# Side-chain replacements in an antibody Fv directed at a PepSY domain-containing protein

The target is a PepSY domain-containing protein from Hyphomicrobiales, and the sequence used may represent a single domain.

Target: MRVITSTAILVLSTLPALADRAVTEDERAKLVAAAQAEGCSGGKFEMDEDDQQFEVDDAVCADGKKYDLKFDMQMKLKRKNLD

Starting Fv: VH: QVQLVQSGAEVKKPGSSVKVSCKASGGTSDLNYIGWVRQAPGQGLEWVGSVLHLTDRTNYARKFQGRVTITADKSSNIAYMELTSLRFEDTAVYYCARTQLHYDSSTFVVRYQGMDVWGQGTTVTVSS VL: QSALTQPPSASGSPGQSVTISCTGTYNDIGGYNDVSWYQQHAGKVPKLMIFEVSKRPSGVPDRFSGSKSGNTASLTVSGLQAEDEADYYCSSGTKNPGSYVFGGGTKLTVL

Structure prediction before any mutation:
Amino acid sequence: MRVITSTAILVLSTLPALADRAVTEDERAKLVAAAQAEGCSGGKFEMDEDDQQFEVDDAVCADGKKYDLKFDMQMKLKRKNLD
Amino acid sequence: QVQLVQSGAEVKKPGSSVKVSCKASGGTSDLNYIGWVRQAPGQGLEWVGSVLHLTDRTNYARKFQGRVTITADKSSNIAYMELTSLRFEDTAVYYCARTQLHYDSSTFVVRYQGMDVWGQGTTVTVSS
Amino acid sequence: QSALTQPPSASGSPGQSVTISCTGTYNDIGGYNDVSWYQQHAGKVPKLMIFEVSKRPSGVPDRFSGSKSGNTASLTVSGLQAEDEADYYCSSGTKNPGSYVFGGGTKLTVL
């Protein structure tokens, strides 16, 4: 009678924590439109998955200064902070 | 084929309010801009204000600031213009018109492309 | 916001060219490439003829052309035809994004 002992190896996998992702082209088109309606252009676009919001970093606005913008999922401006 | 259909003609007394609707059908998107333009009898076109459907951001001509409210309902594709404290000189045909903002992925900008679709107009007559 | 200035009338004979001007300021025509032209026949709704200063919508013949220099935009109608007789309005975006102004209109007569 053979006794089969199974050793379970726990493989602890570490997945990278992804707080932000790149926006899709459809999302970028909407964010560009929303930012331009606020008088802002350019910048780097990201989606914050944890906060469920869009971020536009280093946008140049009408006063020539750089701002960080945050938009909700309905493209409403939540925050405009001087960079 | 995009169409804009407006609510019917209105006869109003001075001091009252009017609310005109504009329903868009066919080919609408979040990148729609709805503008309101009026034309008094024998006169030119005058921009009243607008709403950007994407953000609900509104803009009003200074002349109408405080008397006009423009709104949009994305789910029904209906925009509204309400004008209060009506005067005789508010007698006009009120048009809604749209542009679809063009996103240029090579330059990462959005451009307004003129008002390419117009409603049939709503005649508002202010009379005592 | 500034009104845009157009001549009240313009005229030309069939086959000729006519240019209609639209003058604003650096806060509208001069500063932004968001100029449009509209044709309106009597009793009809306006029709977009030109957008973004010089672009034609599909279905608008190439004898309609637009340009600008400084604070003045121009609509040129070449090869005039009887159906070109209408009122023409310019419009421009302004320094306030999404805000627009119109010219007073030009009555074009084909002689």

The site comprises a helical stretch from Arg28 to Glu38 and nearby loop residues, including Met75 and Lys76. Antibody residues are labelled HC (heavy chain) or LC (light chain) and numbered sequentially along each chain; unlabelled residues belong to the target. Each round modifies the best design so far, called the template. All structures and effects on binding are computed, not measured.

## Round 1: HC Ala31, Thr105, Leu108 and Arg109

Alanine replaces HC Leu31, threonine HC Ser105, leucine HC Phe108 and arginine HC Val109. Of these, only HC Phe108 packs firmly, against Arg28. The variant is predicted to perform far worse than the template. It has no reliable pose, and no single replacement can be blamed.

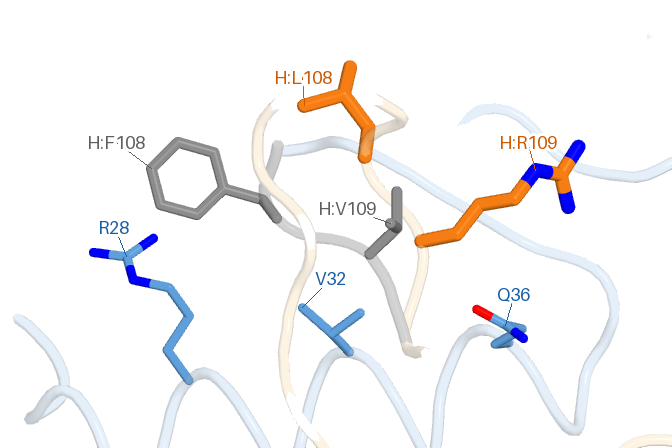
HC Leu108 and Arg109 near target Arg28, Val32 and Gln36, with old side chains gray, new ones orange and target residues blue. These views use one predicted model apiece and draw its polar contacts as dashes; the text counts only contacts that most of the models share.

## Round 2: HC Thr30, Asn54, Gln103 and Lys105

Threonine replaces HC Asp30, asparagine HC Leu54, glutamine HC Tyr103 and lysine HC Ser105. The originals respectively pair with Lys30, contact Lys30 and Met75, cover Arg28, Ala29 and Val32, and graze Glu25. The set is likely to be highly detrimental to binding. No dependable pose emerges, perhaps because a salt bridge and nonpolar packing go together.

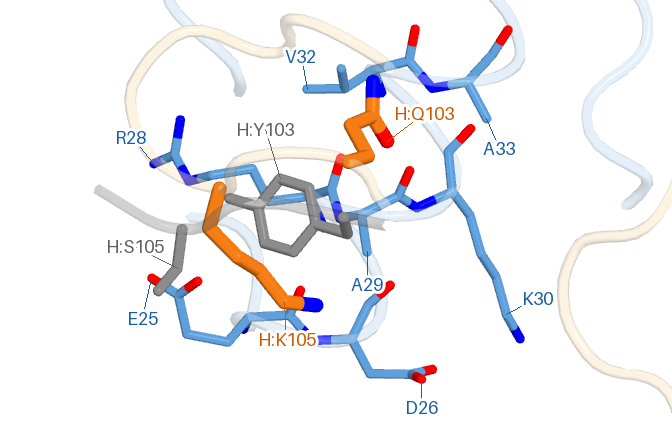
HC Gln103 and Lys105, overlaid on the template pose, near target Glu25, Arg28, Ala29 and Val32.

## Round 3: HC Phe103 and Ile110

This round puts phenylalanine in place of HC Tyr103 and isoleucine in place of HC Val110, which rests on Val32 and Ala33 and hydrogen-bonds through its backbone to Gln36. Affinity is estimated to be far below the template's. The pose is uncertain, and the contacts do not explain why such conservative replacements cost so much.

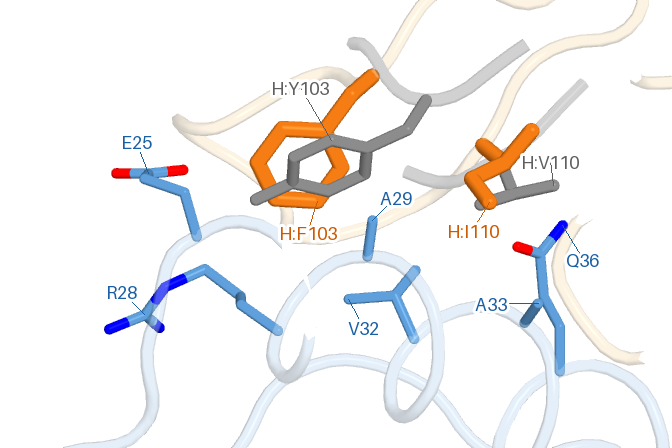
HC Phe103 and Ile110 near target Arg28, Ala29, Val32, Ala33 and Gln36.

## Round 4: HC Arg109

Arginine alone replaces HC Val109, which brushes Val32 and Gln36. Binding is expected to increase, and this variant becomes the template. The arginine also reaches Ser41, only lightly, while HC Val110 shifts its packing from Val32 to Gln36. The benefit may therefore come from a resettling of CDR-H3.

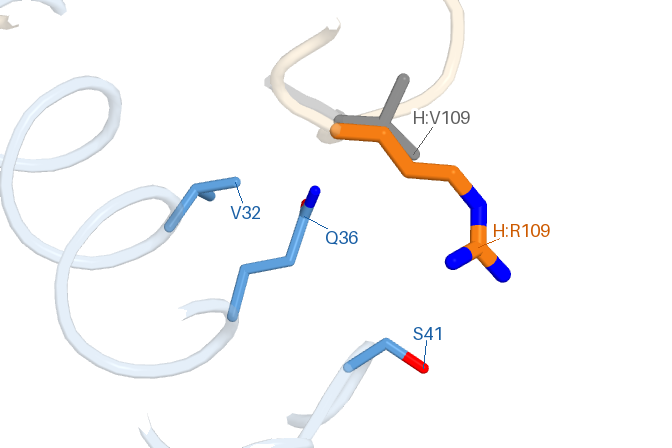
HC Arg109 near target Val32, Gln36 and Ser41.

## Round 5: HC Tyr110

Tyrosine takes the place of HC Val110, now packed against Ala33 and Gln36. The variant is predicted to fare far worse than the template. No convincing pose is found; this loop may be unable to seat a large, hydroxyl-bearing ring against the helix.

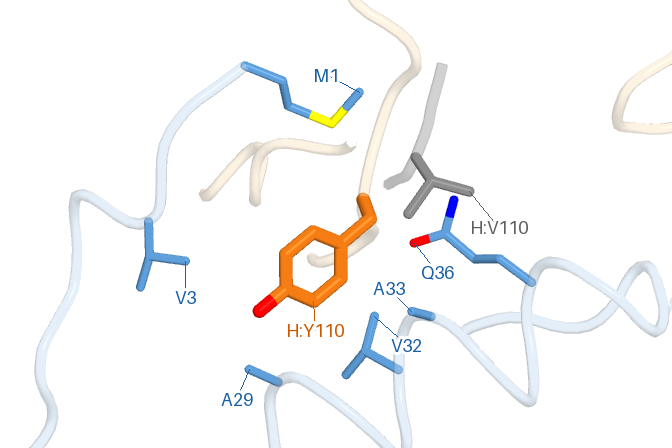
HC Tyr110 near target Ala29, Val32, Ala33 and Gln36.

## Round 6: HC Ser103 and Ser109

Serines replace HC Tyr103, which covers Arg28, Ala29 and Val32, and the lightly engaged HC Arg109. The pair is likely to harm binding severely. The binder cannot be placed reliably, plausibly because the short side chains leave that helical surface uncovered.

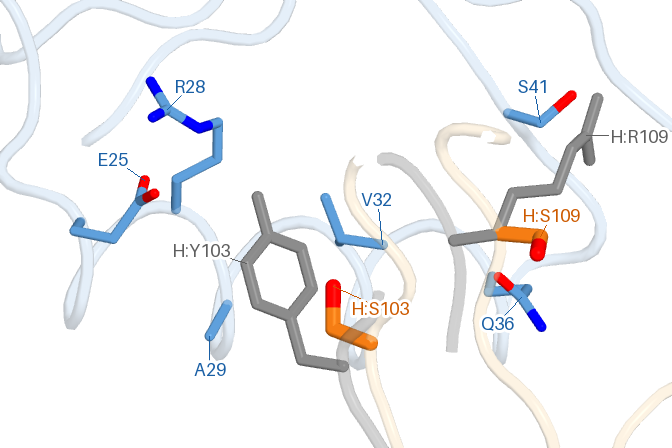
HC Ser103 and Ser109, overlaid on the template pose, near target Arg28, Val32 and Gln36.

## Round 7: HC Phe52 and Glu56

Phenylalanine replaces HC Leu52, which just reaches Ala33 and Ala37, and glutamate replaces HC Asp56, the salt-bridge partner of Lys76. Estimated affinity is higher than the template's, and both are carried forward. The ring packs on both alanines, whose small side chains leave room for it, and glutamate keeps the salt bridge. Fuller packing is a plausible cause, although neither replacement is tested alone.

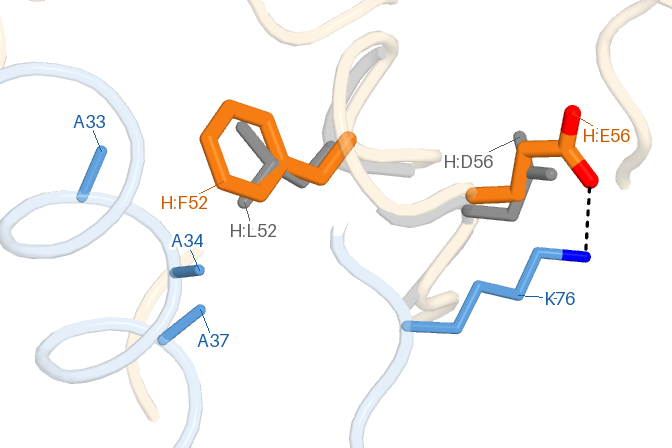
HC Phe52 and Glu56 near target Ala33, Ala37 and Lys76.

## Round 8: HC Thr110

Threonine replaces HC Val110, which still lies against Ala33 and Gln36. Binding is expected to decrease relative to the template. Threonine keeps the Ala33 contact and the backbone bond but trades packing on Gln36 for another hydrogen bond to it. That bond probably fails to repay the cost of burying a hydroxyl.

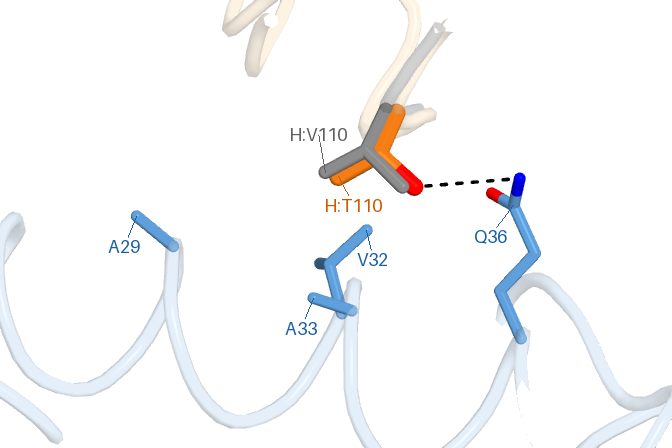
HC Thr110 near target Val32, Ala33 and Gln36.

## Round 9: HC Ile54, Thr57, Leu103 and Trp108

Isoleucine replaces HC Leu54, threonine HC Arg57, leucine HC Tyr103 and tryptophan HC Phe108. All four contact the target, with HC Arg57 bonding to the Ala37 backbone and pairing with Glu38. Predicted performance is far below the template's. The pose is unresolved; losing the arginine's polar bonds is one possible cause.

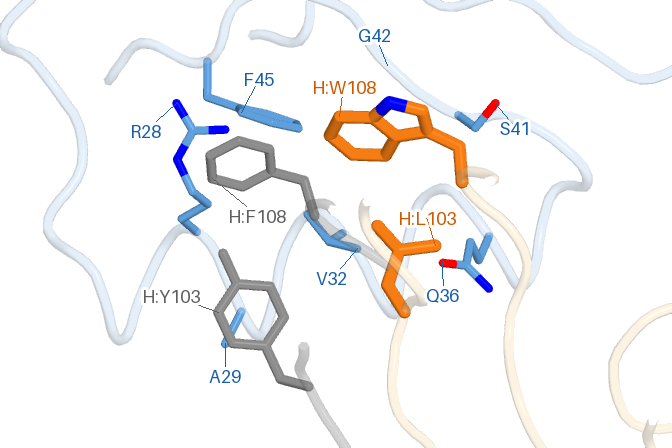
HC Leu103 and Trp108, overlaid on the template pose, near target Arg28, Ala29 and Val32.

## Round 10: HC Met31, Lys54, Leu108 and Phe112

Methionine replaces HC Leu31, lysine HC Leu54, leucine HC Phe108 and phenylalanine HC Tyr112. The leucines touch Lys30, HC Phe108 meets Arg28, and HC Tyr112 skims Gln36. The combination is likely to be very damaging to binding. No trustworthy pose results; repulsion between the new lysine and Lys30 could contribute.

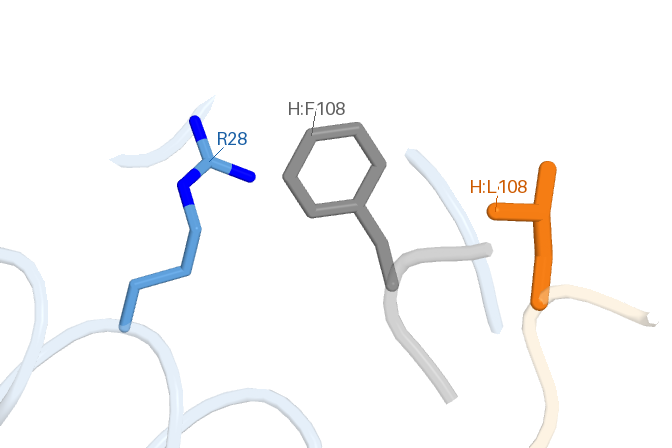
HC Leu108, overlaid on the template pose, near target Arg28.

## Round 11: HC Phe31, Asp108 and Phe110, and LC Tyr95

Phenylalanines replace HC Leu31 (on Lys30) and HC Val110 (on Ala33 and Gln36), aspartate replaces HC Phe108 (on Arg28), and tyrosine replaces LC Lys95, which has no stable target contact. Affinity is estimated to exceed the template's, and all four are retained.

HC Phe31 spans Ala29, Lys30 and Ala33, while HC Phe110 covers Ala29, Val32 and Ala33 and keeps its backbone bond. HC Asp108 forms a salt bridge with Arg28, HC Arg109 settles onto Gln36, and LC Tyr95 stays unengaged. HC Tyr103 loses its packing, so the new rings and aspartate appear to take over its role. Phenylalanine may fit where tyrosine did not in round 5 because it lacks the hydroxyl or because its neighbors also change.

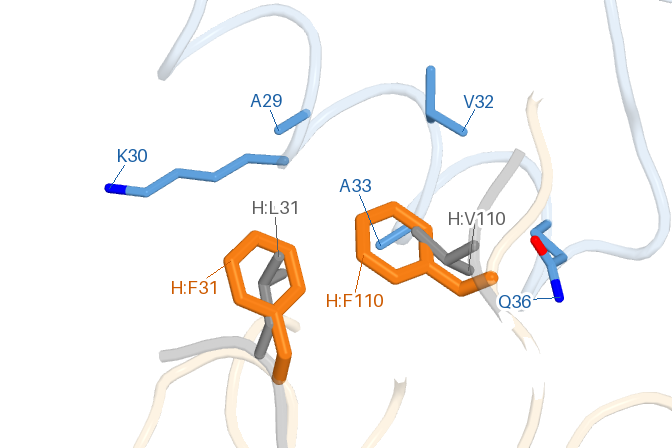
HC Phe31 and Phe110 near target Ala29, Lys30, Val32 and Ala33.

## Round 12: HC Ser52 and Ala112

Serine replaces HC Phe52, which covers Ala33 and Ala37, and alanine replaces HC Tyr112, at the edge of Gln36. Binding is expected to fall sharply from the template's level. Neither new residue holds a target contact. Uncovering the alanines probably matters, though the tyrosine may also support CDR-H3.

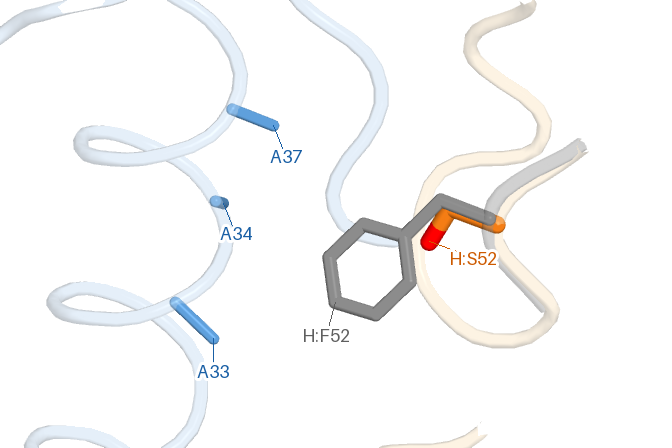
HC Ser52 near target Ala33, Ala34 and Ala37.

## Round 13: HC Ile57

Isoleucine alone replaces HC Arg57, which packs on Ala37 and Glu38 and bonds to both. The variant is predicted to perform far worse than the template and lacks a reliable pose. Isoleucine can supply neither the hydrogen bond nor the salt bridge, suggesting that these anchor this end of the helix.

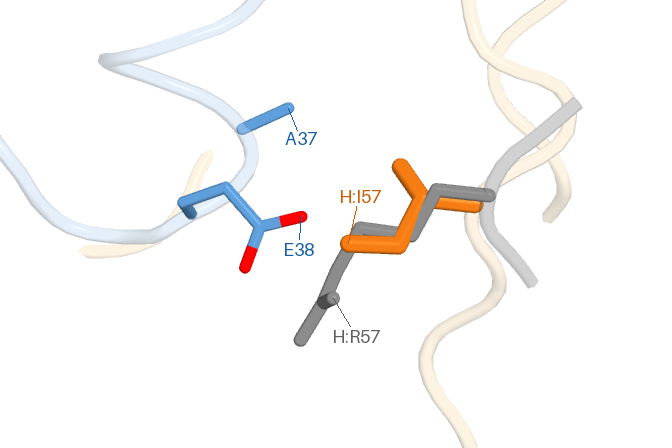
HC Ile57 near target Ala37 and Glu38.

## Round 14: HC Trp30, Ile52, Asn57 and Leu108

Tryptophan replaces HC Asp30, isoleucine HC Phe52, asparagine HC Arg57 and leucine HC Asp108. The charged originals pair with Lys30, Glu38 and Arg28, and the ring covers Ala33 and Ala37. The set is likely to impair binding greatly. The pose is indeterminate, consistent with removing the partners of those charges.

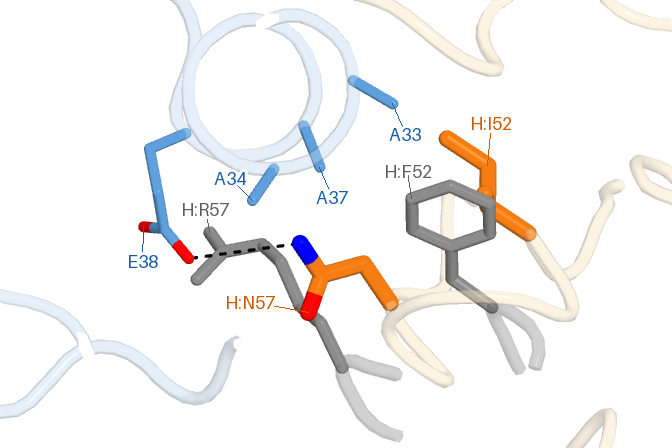
HC Ile52 and Asn57 near target Ala33, Ala37 and Glu38.

## Round 15: HC Ser55 and Ile109

Serine replaces HC Thr55, which packs on Ala34 and Met75, and isoleucine replaces HC Arg109, which lies on Gln36. Estimated affinity is higher, and this variant becomes the template. Both new residues touch the target only lightly, and LC Pro97 stops packing on Gln36. Framework residue HC Lys74, however, gains a hydrogen bond to the backbone of target Gln74. A small repositioning may explain the gain, which the replaced residues' own contacts do not.

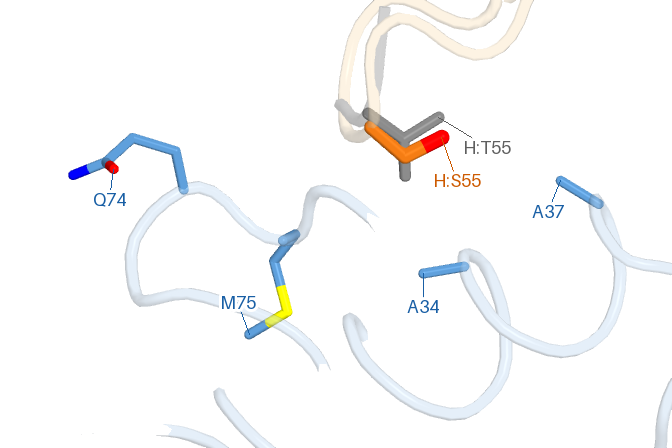
HC Ser55 near target Ala34, Ala37, Gln74 and Met75.

## Round 16: HC His110 and Thr112

Histidine replaces HC Phe110, which covers Ala29, Val32 and Ala33, and threonine replaces HC Tyr112, marginally in contact with Gln36. Binding is expected to drop far below the template's. Histidine keeps much of the packing and hydrogen-bonds to the Ala29 backbone, while threonine makes no lasting contact. A polar ring may suit this nonpolar patch poorly, but loss of the tyrosine, as in round 12, could also be responsible.

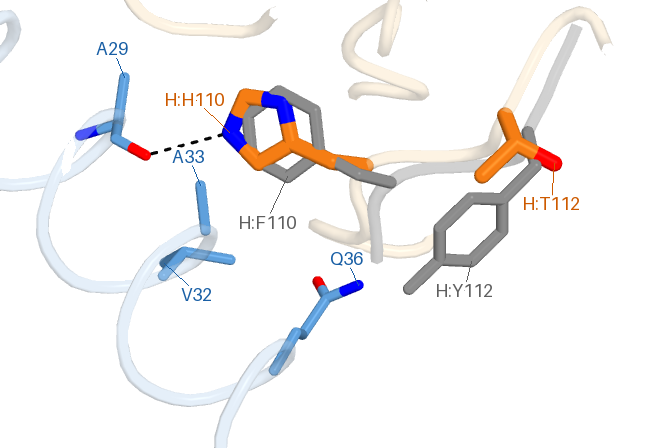
HC His110 and Thr112 near target Ala29, Val32, Ala33 and Gln36.

## Round 17: HC Gly108

Glycine replaces HC Asp108, the partner of Arg28. The variant is predicted to perform worse than the template. Glycine only grazes Val32, so the lost salt bridge, perhaps with added loop flexibility, is the likely cause.

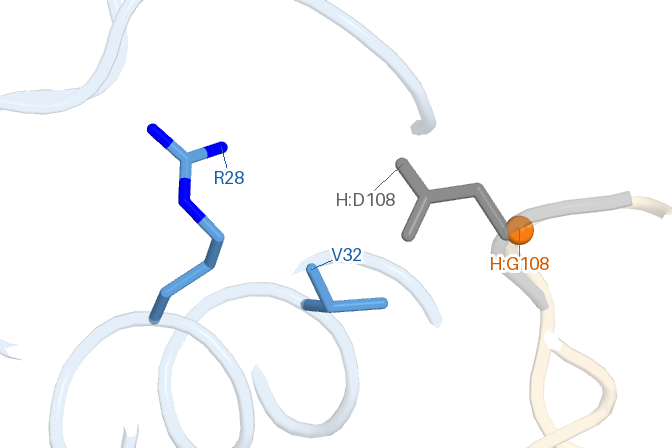
HC Gly108 near target Arg28 and Val32.

## Final design and what the target favors

The best design is the round 15 variant, which has a confidently modelled interface and is predicted to bind far better than the starting Fv. It carries HC Phe31, Phe52, Ser55, Glu56, Asp108, Ile109 and Phe110, and LC Tyr95.

Final Fv: VH: QVQLVQSGAEVKKPGSSVKVSCKASGGTSDFNYIGWVRQAPGQGLEWVGSVFHLSERTNYARKFQGRVTITADKSSNIAYMELTSLRFEDTAVYYCARTQLHYDSSTDIFRYQGMDVWGQGTTVTVSS VL: QSALTQPPSASGSPGQSVTISCTGTYNDIGGYNDVSWYQQHAGKVPKLMIFEVSKRPSGVPDRFSGSKSGNTASLTVSGLQAEDEADYYCSSGTYNPGSYVFGGGTKLTVL

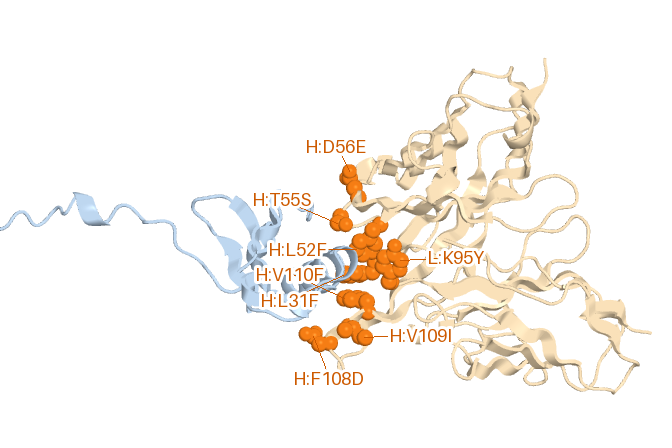
The final complex, with the target pale blue, the binder pale orange and side chains that differ from the start as orange spheres.

The predictions favor nonpolar cover over the helix face formed by Ala29, Val32, Ala33 and Ala37, supplied by phenylalanines at HC 31, 52 and 110, with HC Leu54 against Lys30 and Met75. Around this core they favor complementary charges: acids at HC 30, 56 and 108 for Lys30, Lys76 and Arg28, and arginine at HC 57 for Glu38 and the Ala37 backbone. Single replacements support the pairs at HC 57 and 108; the others rest on modelled contacts and grouped replacements.

HC 55 accepts a small side chain, and HC 109 accepts arginine or isoleucine. The predictions argue against polar groups at HC 110, even when they add a hydrogen bond, against removing the charge partners and, less certainly, against shrinking HC Phe52 or HC Tyr112.